# Fitting a helical minibinder to a mixed helix and strand surface

A binder at this site must satisfy two kinds of chemistry at once. The target, a nuclear transport factor 2 family protein from an unclassified Sphingomonas, presents oily side chains scattered among charged ones, next to a strand whose backbone offers hydrogen bonds. Covering the oily surface releases water, but covering a polar group without giving it a partner costs energy.

Target sequence: MTTSPIGPREAVMALYQSYATRDPGRIAACLTEDVVWVAPPGNATQVALGLGDPGDAGRPGGSNNLGRDAIVDFMANDFGRLFVSEVANDFTGLHVAGDHVIAEHRMSATLANGRSYVNDYCFVYHVVDGRIATVREYMDTRGGWVQMFGDAEPGAIVPPRAAMVAA

Starting binder, 66 residues with two helices: MMTEKEKEREYWRNYVKNMFESIYELFKESGEDEESLKLVEKFLEEIEKMMEEIYKEEDEEEEKEE

The predicted pose of the binder on its target:
């Protein structure tokens, strides 16, 4: 007996639920093998984590595209390193359009450098057979950049993880 | 006094529960049907069970390290 894949909106909810587990296997199970997370040019998040090149921010296909392993690693290990406390999401939409889901929400948080962060996000998910195949992220890149770095040189605002740092 | 492990567990519990509570309120305000509301409630209930099970497994594995 086979079971039908879960519906698109249910698949996105399962992904969100998996974040609570911090379990790489559970997070990965929500994603297709060839999943890609496409962030907008100028998204400061990878730069602030010390995982992106400041010179590549704003370039198509730069450090802002994540494959399956990178998505899992980001959610399990990196998100909480940058957004350290008072994280809240205020949803204003969770729409279904065929096999796509559109999530709209405002996220607020305290950043690792003590600065306040608030941004409005629109995520477009493509769901295939009950798993996420594409995440397209849209958000205020200028606002994010200013809130992360202010007048400082763009770059890491968290310590690098030892496993990812060359000697 | 909370350990770093306990702080991390509380962080993710709160993060994800806040998301689903917000989705629940969105669905109520936008007039989603009862089936959709029950789906969100199910995800919320399952989060607690999943987290308790995973944390129990983690604690048991750490106790076996010696």
């Amino acid at each position: 007996m086979t079971t039908s894949p879960i519906g698109p909106r249910e698949a996105v909810m399962a992904l969100y639920q998996s974040y609570a587990t911090r379990d790489p296997g559970r997070i990965a199970a929500c994603l297709t093998e060839d999943v890609v997370w496409v962030a907008p040019p100028g998204n400061a998040t990878q730069v602030a984590l010390g995982l992106g090149d400041p010179g590549d921010a704003g370039r198509p296909g730069g450090s802002n595209n994540l494959g399956r392993d990178a998505i899992v690693d980001f959610m399990a290990n990196d998100f909480g390193r940058l957004f350290v406390s008072e994280v809240a999401n205020d949803f204003t939409g969770l729409h279904v359009a065929g096999d796509h889901v559109i999530a709209e929400h405002r996220m607020s948080a305290t950043l690792a450098n003590g600065r306040s962060y608030v941004n409005d996000y629109c995520f477009v998910y493509h769901v295939v057979d009950g798993r996420i195949a594409t995440v397209r992220e849209y958000m205020d890149t200028r606002g994010g950049w200013v809130q992360m770095f202010g007048d400082a040189e763009p770059g890491a605002i968290v310590p690098p993880r030892a496993a990812m740092v060359a000697a | 006094m909370m350990t770093e492990k306990e702080k991390e567990r509380e962080y993710w519990r709160n993060y994800v529960k806040n998301m689903f509570e917000s989705i629940y309120e969105l669905f109520k305000e936008s007039g989603e049907d009862e089936e959709s509301l029950k789906l969100v409630e199910k995800f919320l209930e399952e989060i607690e069970k999943m987290m308790e099970e995973i944390y129990k497994e983690e604690d048991e594995e750490e106790e076996k390290e010696e």

Nothing here is measured: all structures and effects are computed predictions. Each variant is made from the best design so far and compared with it. Mutations always refer to the binder.

## The face of the target helix

E32L/F43P replaces a salt bridge to target R9 and a ring lying across target E10, M13, A14 and Q17. The variant is predicted to fall far short of the starting design. Both new residues only graze the target, and proline probably also distorts binder helix 2.

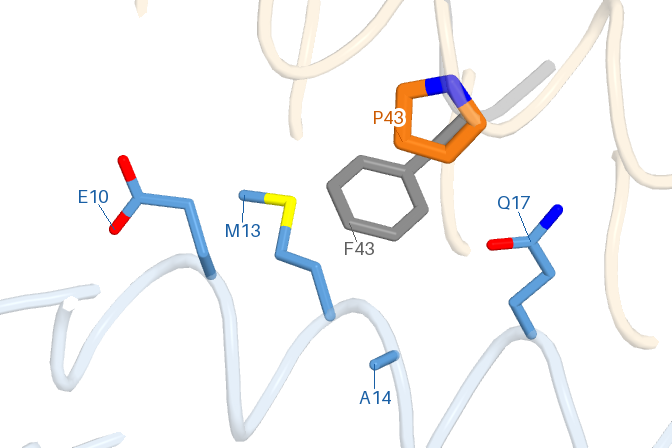
F43P beside target E10, M13, A14 and Q17, with the old side chain gray, the new one orange and target residues blue. In every panel, a dashed line is a polar contact in that particular model; the text goes by what most predictions agree on, which may be fewer bonds.

F20R/M50E changes a ring against target M13, Y16 and Q17 and a methionine against target Q17 and T21. Predicted affinity drops sharply. No reliable bound arrangement emerges, plausibly because burying charges in place of hydrophobic groups is costly.

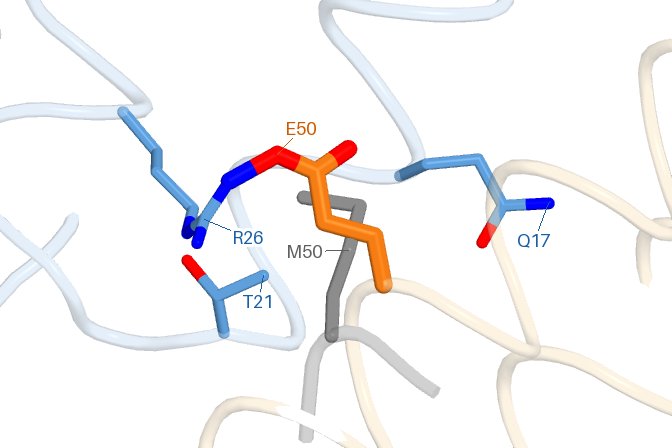
M50E with target Q17, T21 and R26.

## The strand edge and the rim

N18Y/S22D alters two hydrogen-bonding residues: binder N18 bonds to the backbone of target N89, and binder S22 to that of N89 and F91. The pair is predicted to reduce affinity. The tyrosine finds no stable contact, while the aspartate keeps only the F91 bond and sits near target D90, where like charges probably repel.

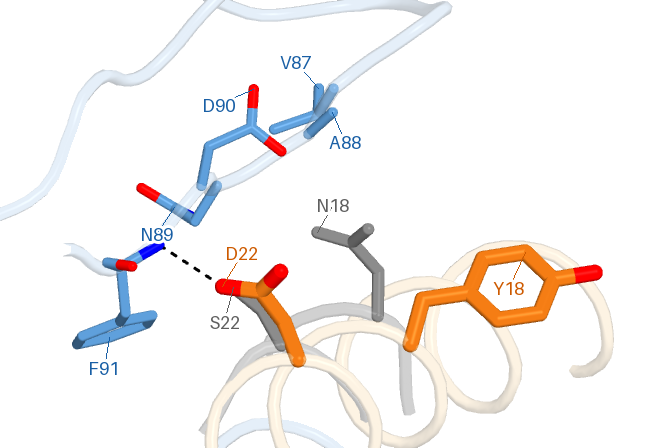
S22D and N18Y with target V87 through F91.

Y15F/N18Q/M50I changes the ring against target F79 and V87, the amide bonded to target N89, and the methionine beside target Q17 and T21. This variant is predicted to outperform the starting design, and all three mutations are carried forward. Binder F15 keeps its neighbors, and I50 meets target Q17 and R26. Binder Q18 retains the backbone bond and adds one to target D90. Its longer reach may help, though no mutation is tested alone.

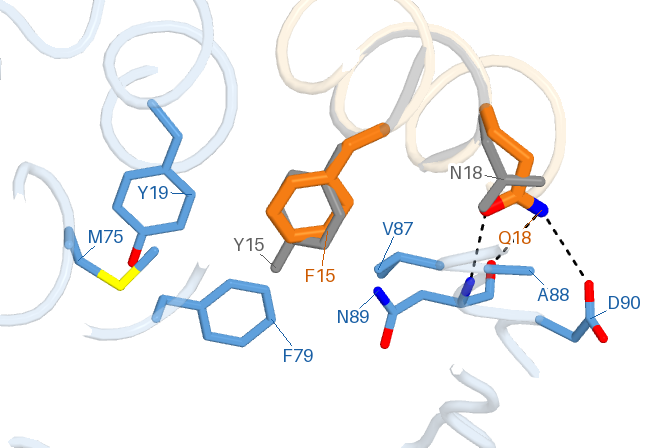
N18Q and Y15F with target F79, V87, A88, N89 and D90.

E32D/L39F shortens the partner of target R9 and enlarges a leucine resting on target E10. Computed affinity goes down. The salt bridge survives, but the phenylalanine hardly reaches E10. Poor fit of the ring is one possible cause.

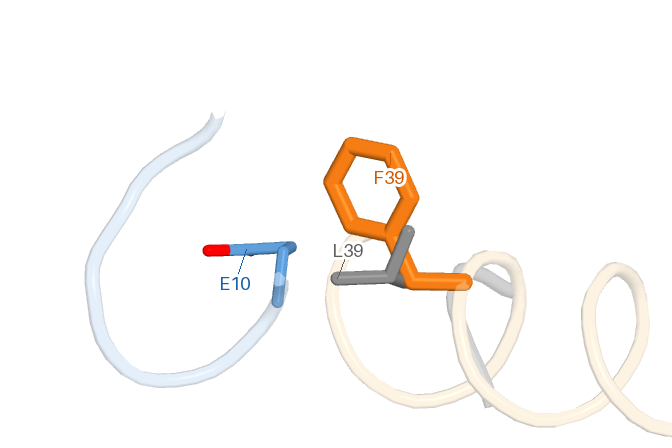
L39F beside target E10.

Y11F/M19Q/Y55R changes three binder residues: Y11 touches target G80, F83, V84 and V87 and bonds to the F83 backbone, M19 touches target Y16 and F91, and Y55 bonds to the backbone of target A20. The set is predicted to be roughly neutral and is not kept. Both tyrosine bonds vanish, but binder F11 still covers target V84 and V87, and binder Q19 bonds to target N89, perhaps compensating.

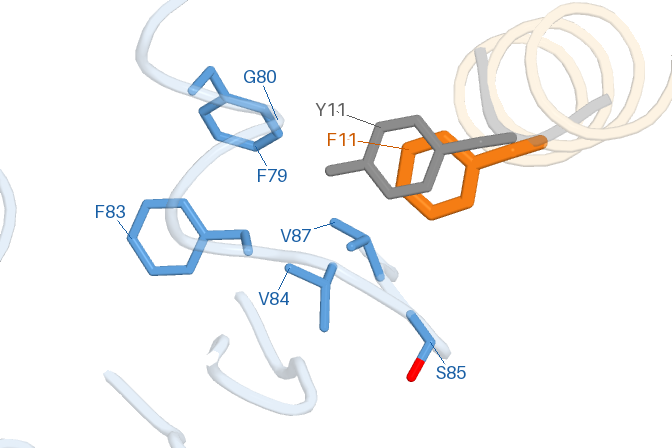
Y11F with target G80, F83, V84, S85 and V87.

E8A/F15L removes a salt bridge to target R22 and the ring against target F79 and V87. The modelled variant performs like the best design so far, which stays in place. Leucine reaches the same residues, suggesting that this position needs no ring and that the salt bridge adds little.

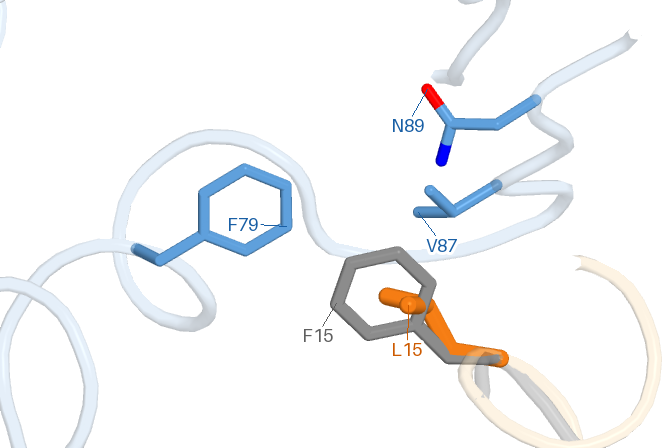
F15L with target F79, V87 and N89.

## The middle of the interface

W12F/S22I/F27E changes a tryptophan against target Y19, A20, R22 and F79, the serine bonded to the strand, and a ring against target R9, M13 and L94. Predicted affinity plunges. The model cannot place the binder with confidence. Isoleucine cannot make the serine's side-chain bonds and glutamate suits an oily patch poorly, so several causes are plausible.

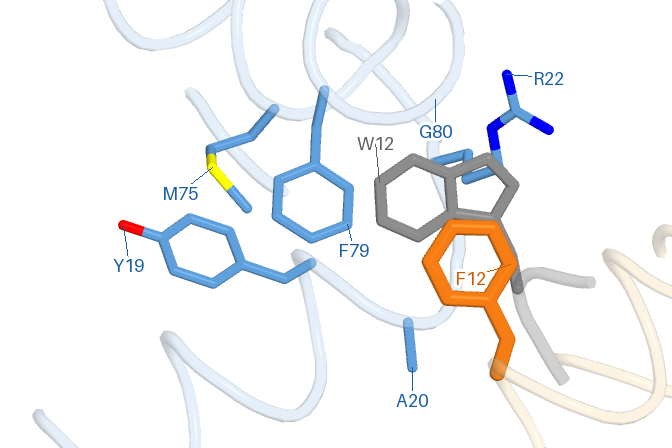
W12F with target Y19, A20, R22 and F79.

I23P/E53M replaces an isoleucine nestled against target Y16, F91 and L94 and a salt bridge to target R26. The pair is predicted to be strongly affinity-reducing. The methionine has no lasting contact. The proline touches target M13, Y16 and F91, but it lacks a backbone NH and may bend helix 1, which would explain why binder W12 and V16 both leave target Y19.

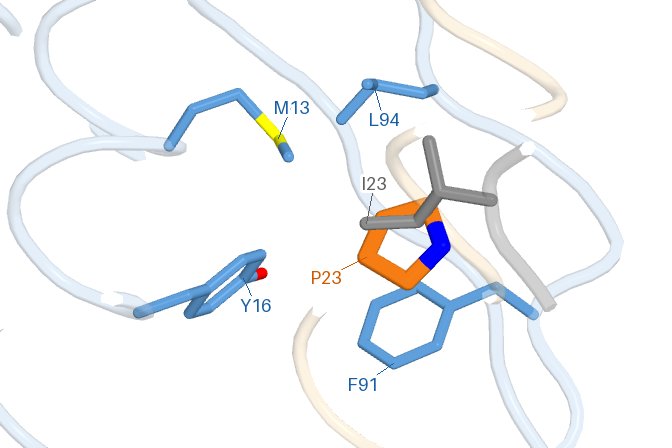
I23P with target M13, Y16, F91 and L94.

W12F/F43H shrinks the tryptophan beside target Y19 and F79 and puts a more polar ring over target E10, M13, A14 and Q17. It is expected to underperform the best design so far. Binder F12 reaches only target A20 and R22, while H43 keeps just target M13 and a backbone bond to Q17. Less hydrophobic coverage is the likely cost.

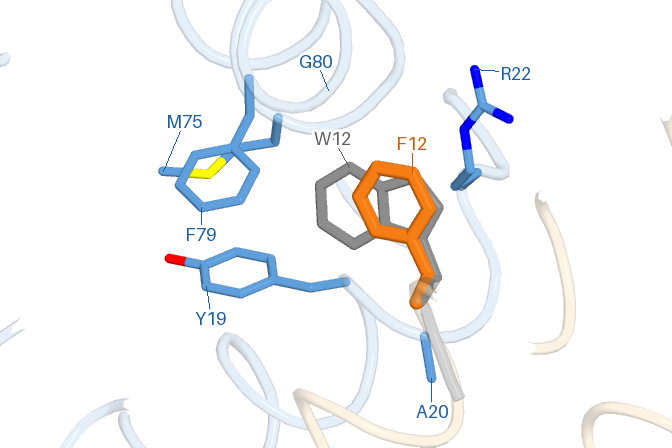
W12F with target Y19, A20, R22, M75 and F79.

W12F/F20V/S22K combines the same tryptophan change with mutations of the ring on target M13, Y16 and Q17 and the serine on the strand. Computed affinity falls steeply. No dependable pose is found. Valine may leave a cavity, and lysine may be too long for the serine's place.

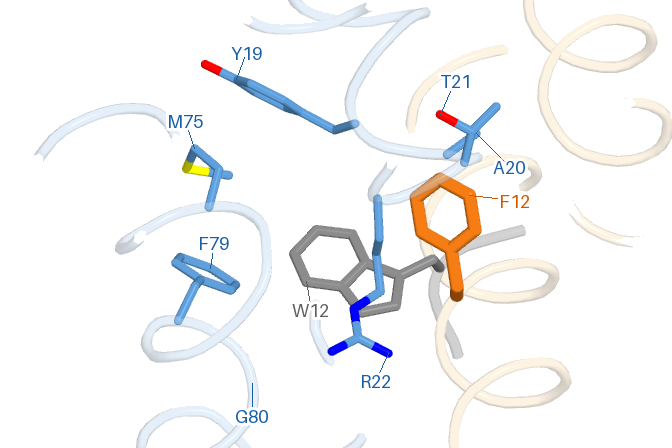
W12F, overlaid on the earlier design's pose, with target Y19, A20, R22 and F79.

E8I/Y11Q/F20I changes the partner of target R22, the tyrosine on the target loop around F83, and again the ring by target M13, Y16 and Q17. The predicted effect is a large loss of affinity. Binder I8 only brushes R22, Q11 makes just a bond to the backbone of target V84, and I20 retains only M13. Since E8A was tolerated, the missing rings are the likelier cause.

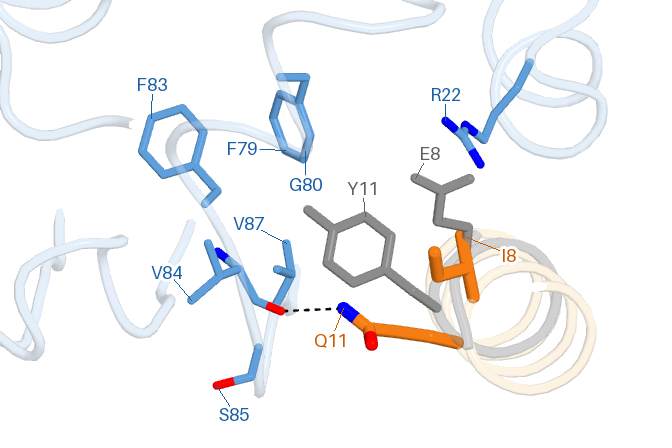
Y11Q and E8I with target R22, F83, V84 and V87.

## Along the strand and neighboring loop

L26D/E46D changes a leucine over target F91, T92 and G93 and a glutamate bonded to target Q17. The variant is predicted to match the best design so far and is not adopted. Binder D26 still touches F91 and T92, while D46 scarcely reaches Q17. Both positions may be exposed enough for water to accommodate the changes.

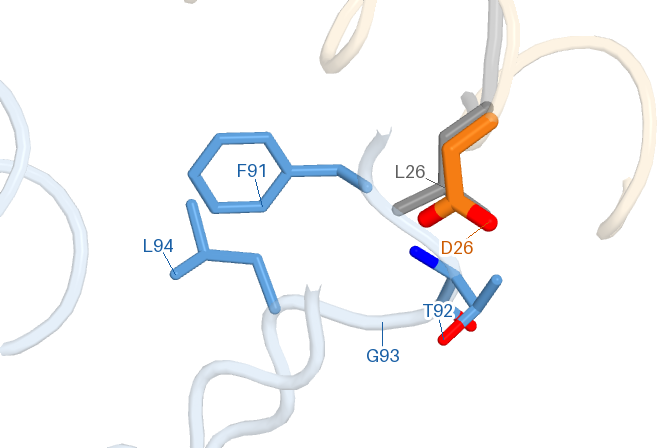
L26D with target F91, T92, G93 and L94.

Q18A/M19W removes the amide bonded to target N89 and D90 and enlarges the residue against target Y16 and F91. Modelled affinity is far lower. Alanine loses those bonds. Tryptophan additionally touches target Y19 and N89, yet binder Y11 lets go of target F83, V84 and V87. The bulky ring may be levering the helix away, so extra local contact need not help.

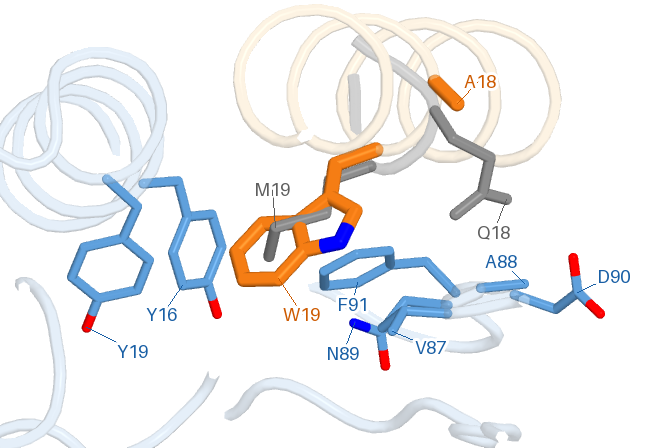
M19W and Q18A with target Y16, Y19, N89, D90 and F91.

W12F/F15M/F43Y changes the tryptophan by target Y19 and F79, the ring on target F79 and V87, and the ring spanning target E10 to Q17. The combination is predicted to be about neutral and is set aside. Binder F12 now meets target R22, F79 and G80, and M15 keeps its neighbors. Binder Y43 preserves the old contacts and bonds to the backbone of target E10. W12F can therefore be tolerated, which casts suspicion on its partners in earlier variants.

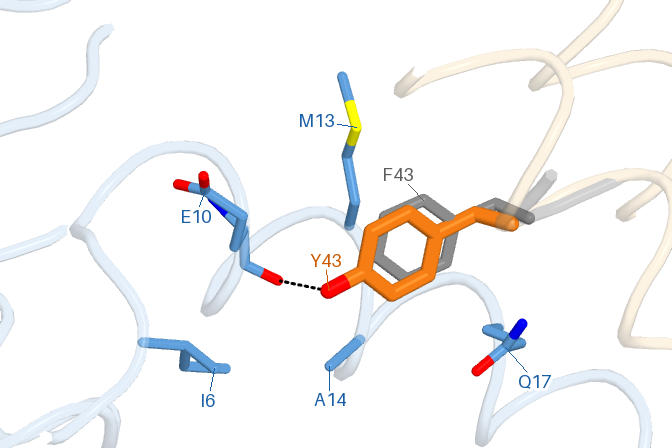
F43Y with target E10, M13, A14 and Q17.

## The flanks of the target helix

I47L/M51L changes an isoleucine that only skims target Q17 and A20 and a methionine resting on A20. The variant is predicted to outperform the best design so far, and both mutations are carried forward. Binder L47 settles against Q17, and L51 stays on A20. Leucine favors helices and may fit more snugly here, but some contacts elsewhere disappear, so the explanation is incomplete.

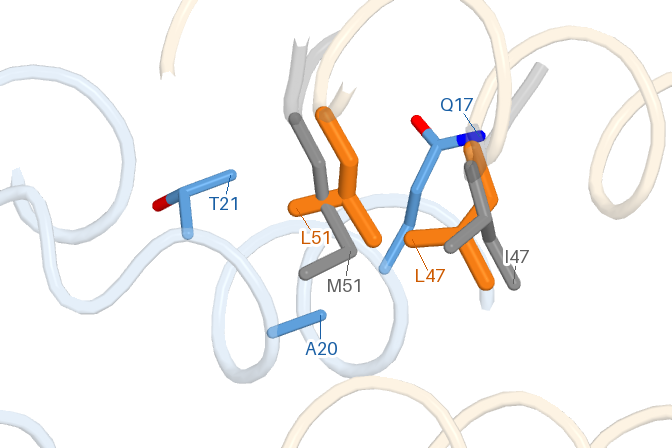
M51L and I47L with target Q17, A20 and T21.

L39E/K42R changes a leucine against target E10 and M13 and a lysine with no stable target partner. Predicted affinity stays about level, and neither mutation is kept. The arginine also finds no partner. The glutamate retains both neighbors despite sharing the charge of E10, perhaps because water screens the repulsion.

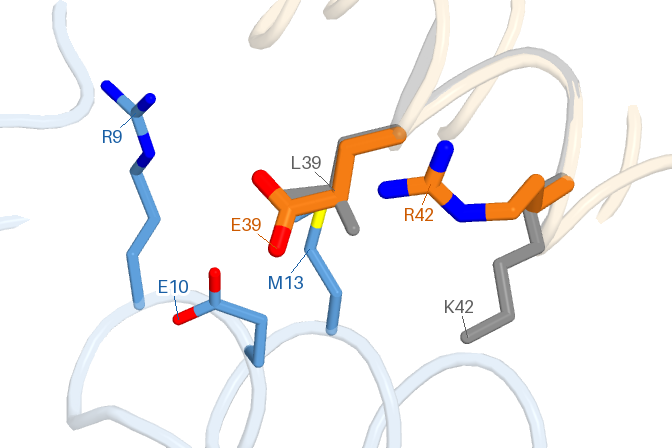
L39E and K42R with target R9, E10 and M13.

F27K/F43L replaces the rings on target R9, M13 and L94 and on target E10, M13, A14 and Q17. The pair is expected to reduce affinity. Binder K27 holds only L94, bonding to its backbone, and L43 keeps only M13 and its backbone bond to Q17. Both probably cover this broad surface less well than rings.

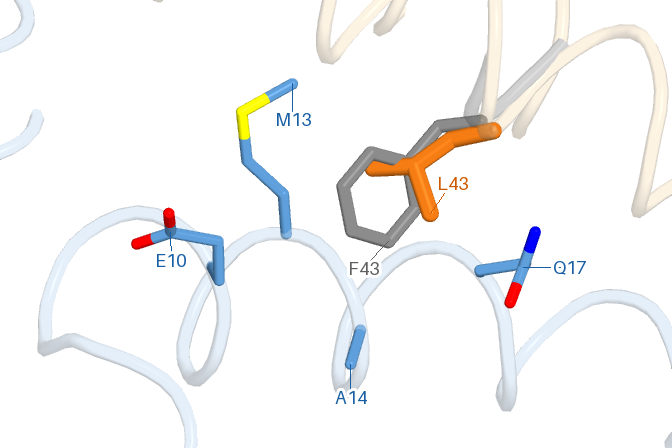
F43L with target E10, M13, A14 and Q17.

I23M/E53G changes the isoleucine on target Y16, F91 and L94 and a glutamate now just grazing target R26. The variant is predicted to perform like the best design so far, which is retained. Glycine makes no stable contact, and methionine trades L94 for target M13. This tolerance suggests that proline drove the loss in I23P/E53M.

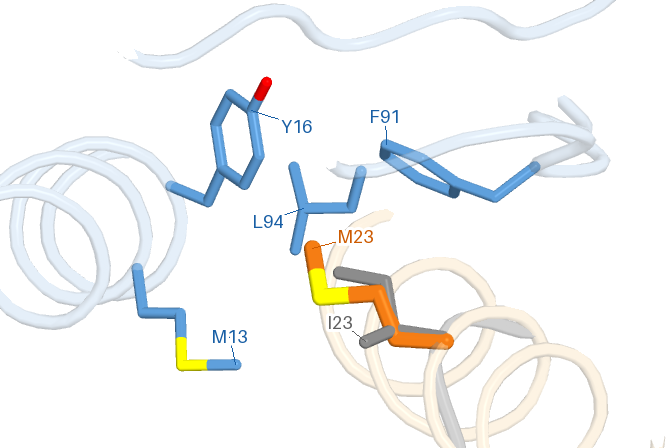
I23M with target M13, Y16, F91 and L94.

## The whole interface

The best design overall carries Y15F/N18Q/I47L/M50I/M51L. It is predicted to bind far better than the starting design, with a confidently modelled interface.

Final binder: MMTEKEKEREYWRNFVKQMFESIYELFKESGEDEESLKLVEKFLEELEKILEEIYKEEDEEEEKEE

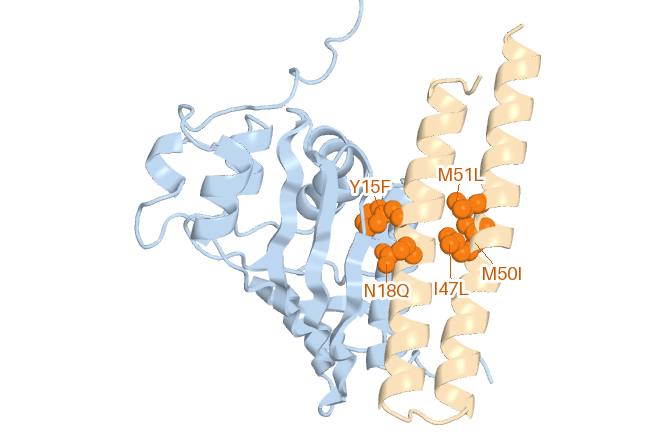
The final complex, with the target pale blue, the binder pale orange and side chains that differ from the start as orange spheres.

The predictions favor broad hydrophobic coverage of the target helix, though every inference rests on combined mutations. Around target M13, that means phenylalanine at binder positions 20 and 27, phenylalanine or tyrosine at 43, and isoleucine or methionine at 23. Near target F79 and V87, they favor aromatic residues at binder 11 and 12 and a hydrophobic one at 15. Leucines at binder 47 and 51 suit target Q17 and A20.

Along the strand, the predictions favor neutral hydrogen-bonding side chains: glutamine at binder 18 for target N89 and D90, and a small serine at 22 for the backbone of target N89 and F91. Binder positions 8, 26, 42, 46 and 53 appear more forgiving. The changes to avoid are proline within either helix, charge or lost bulk at binder 20, charge at 27, larger or charged residues at 22, and a bulky ring at 19.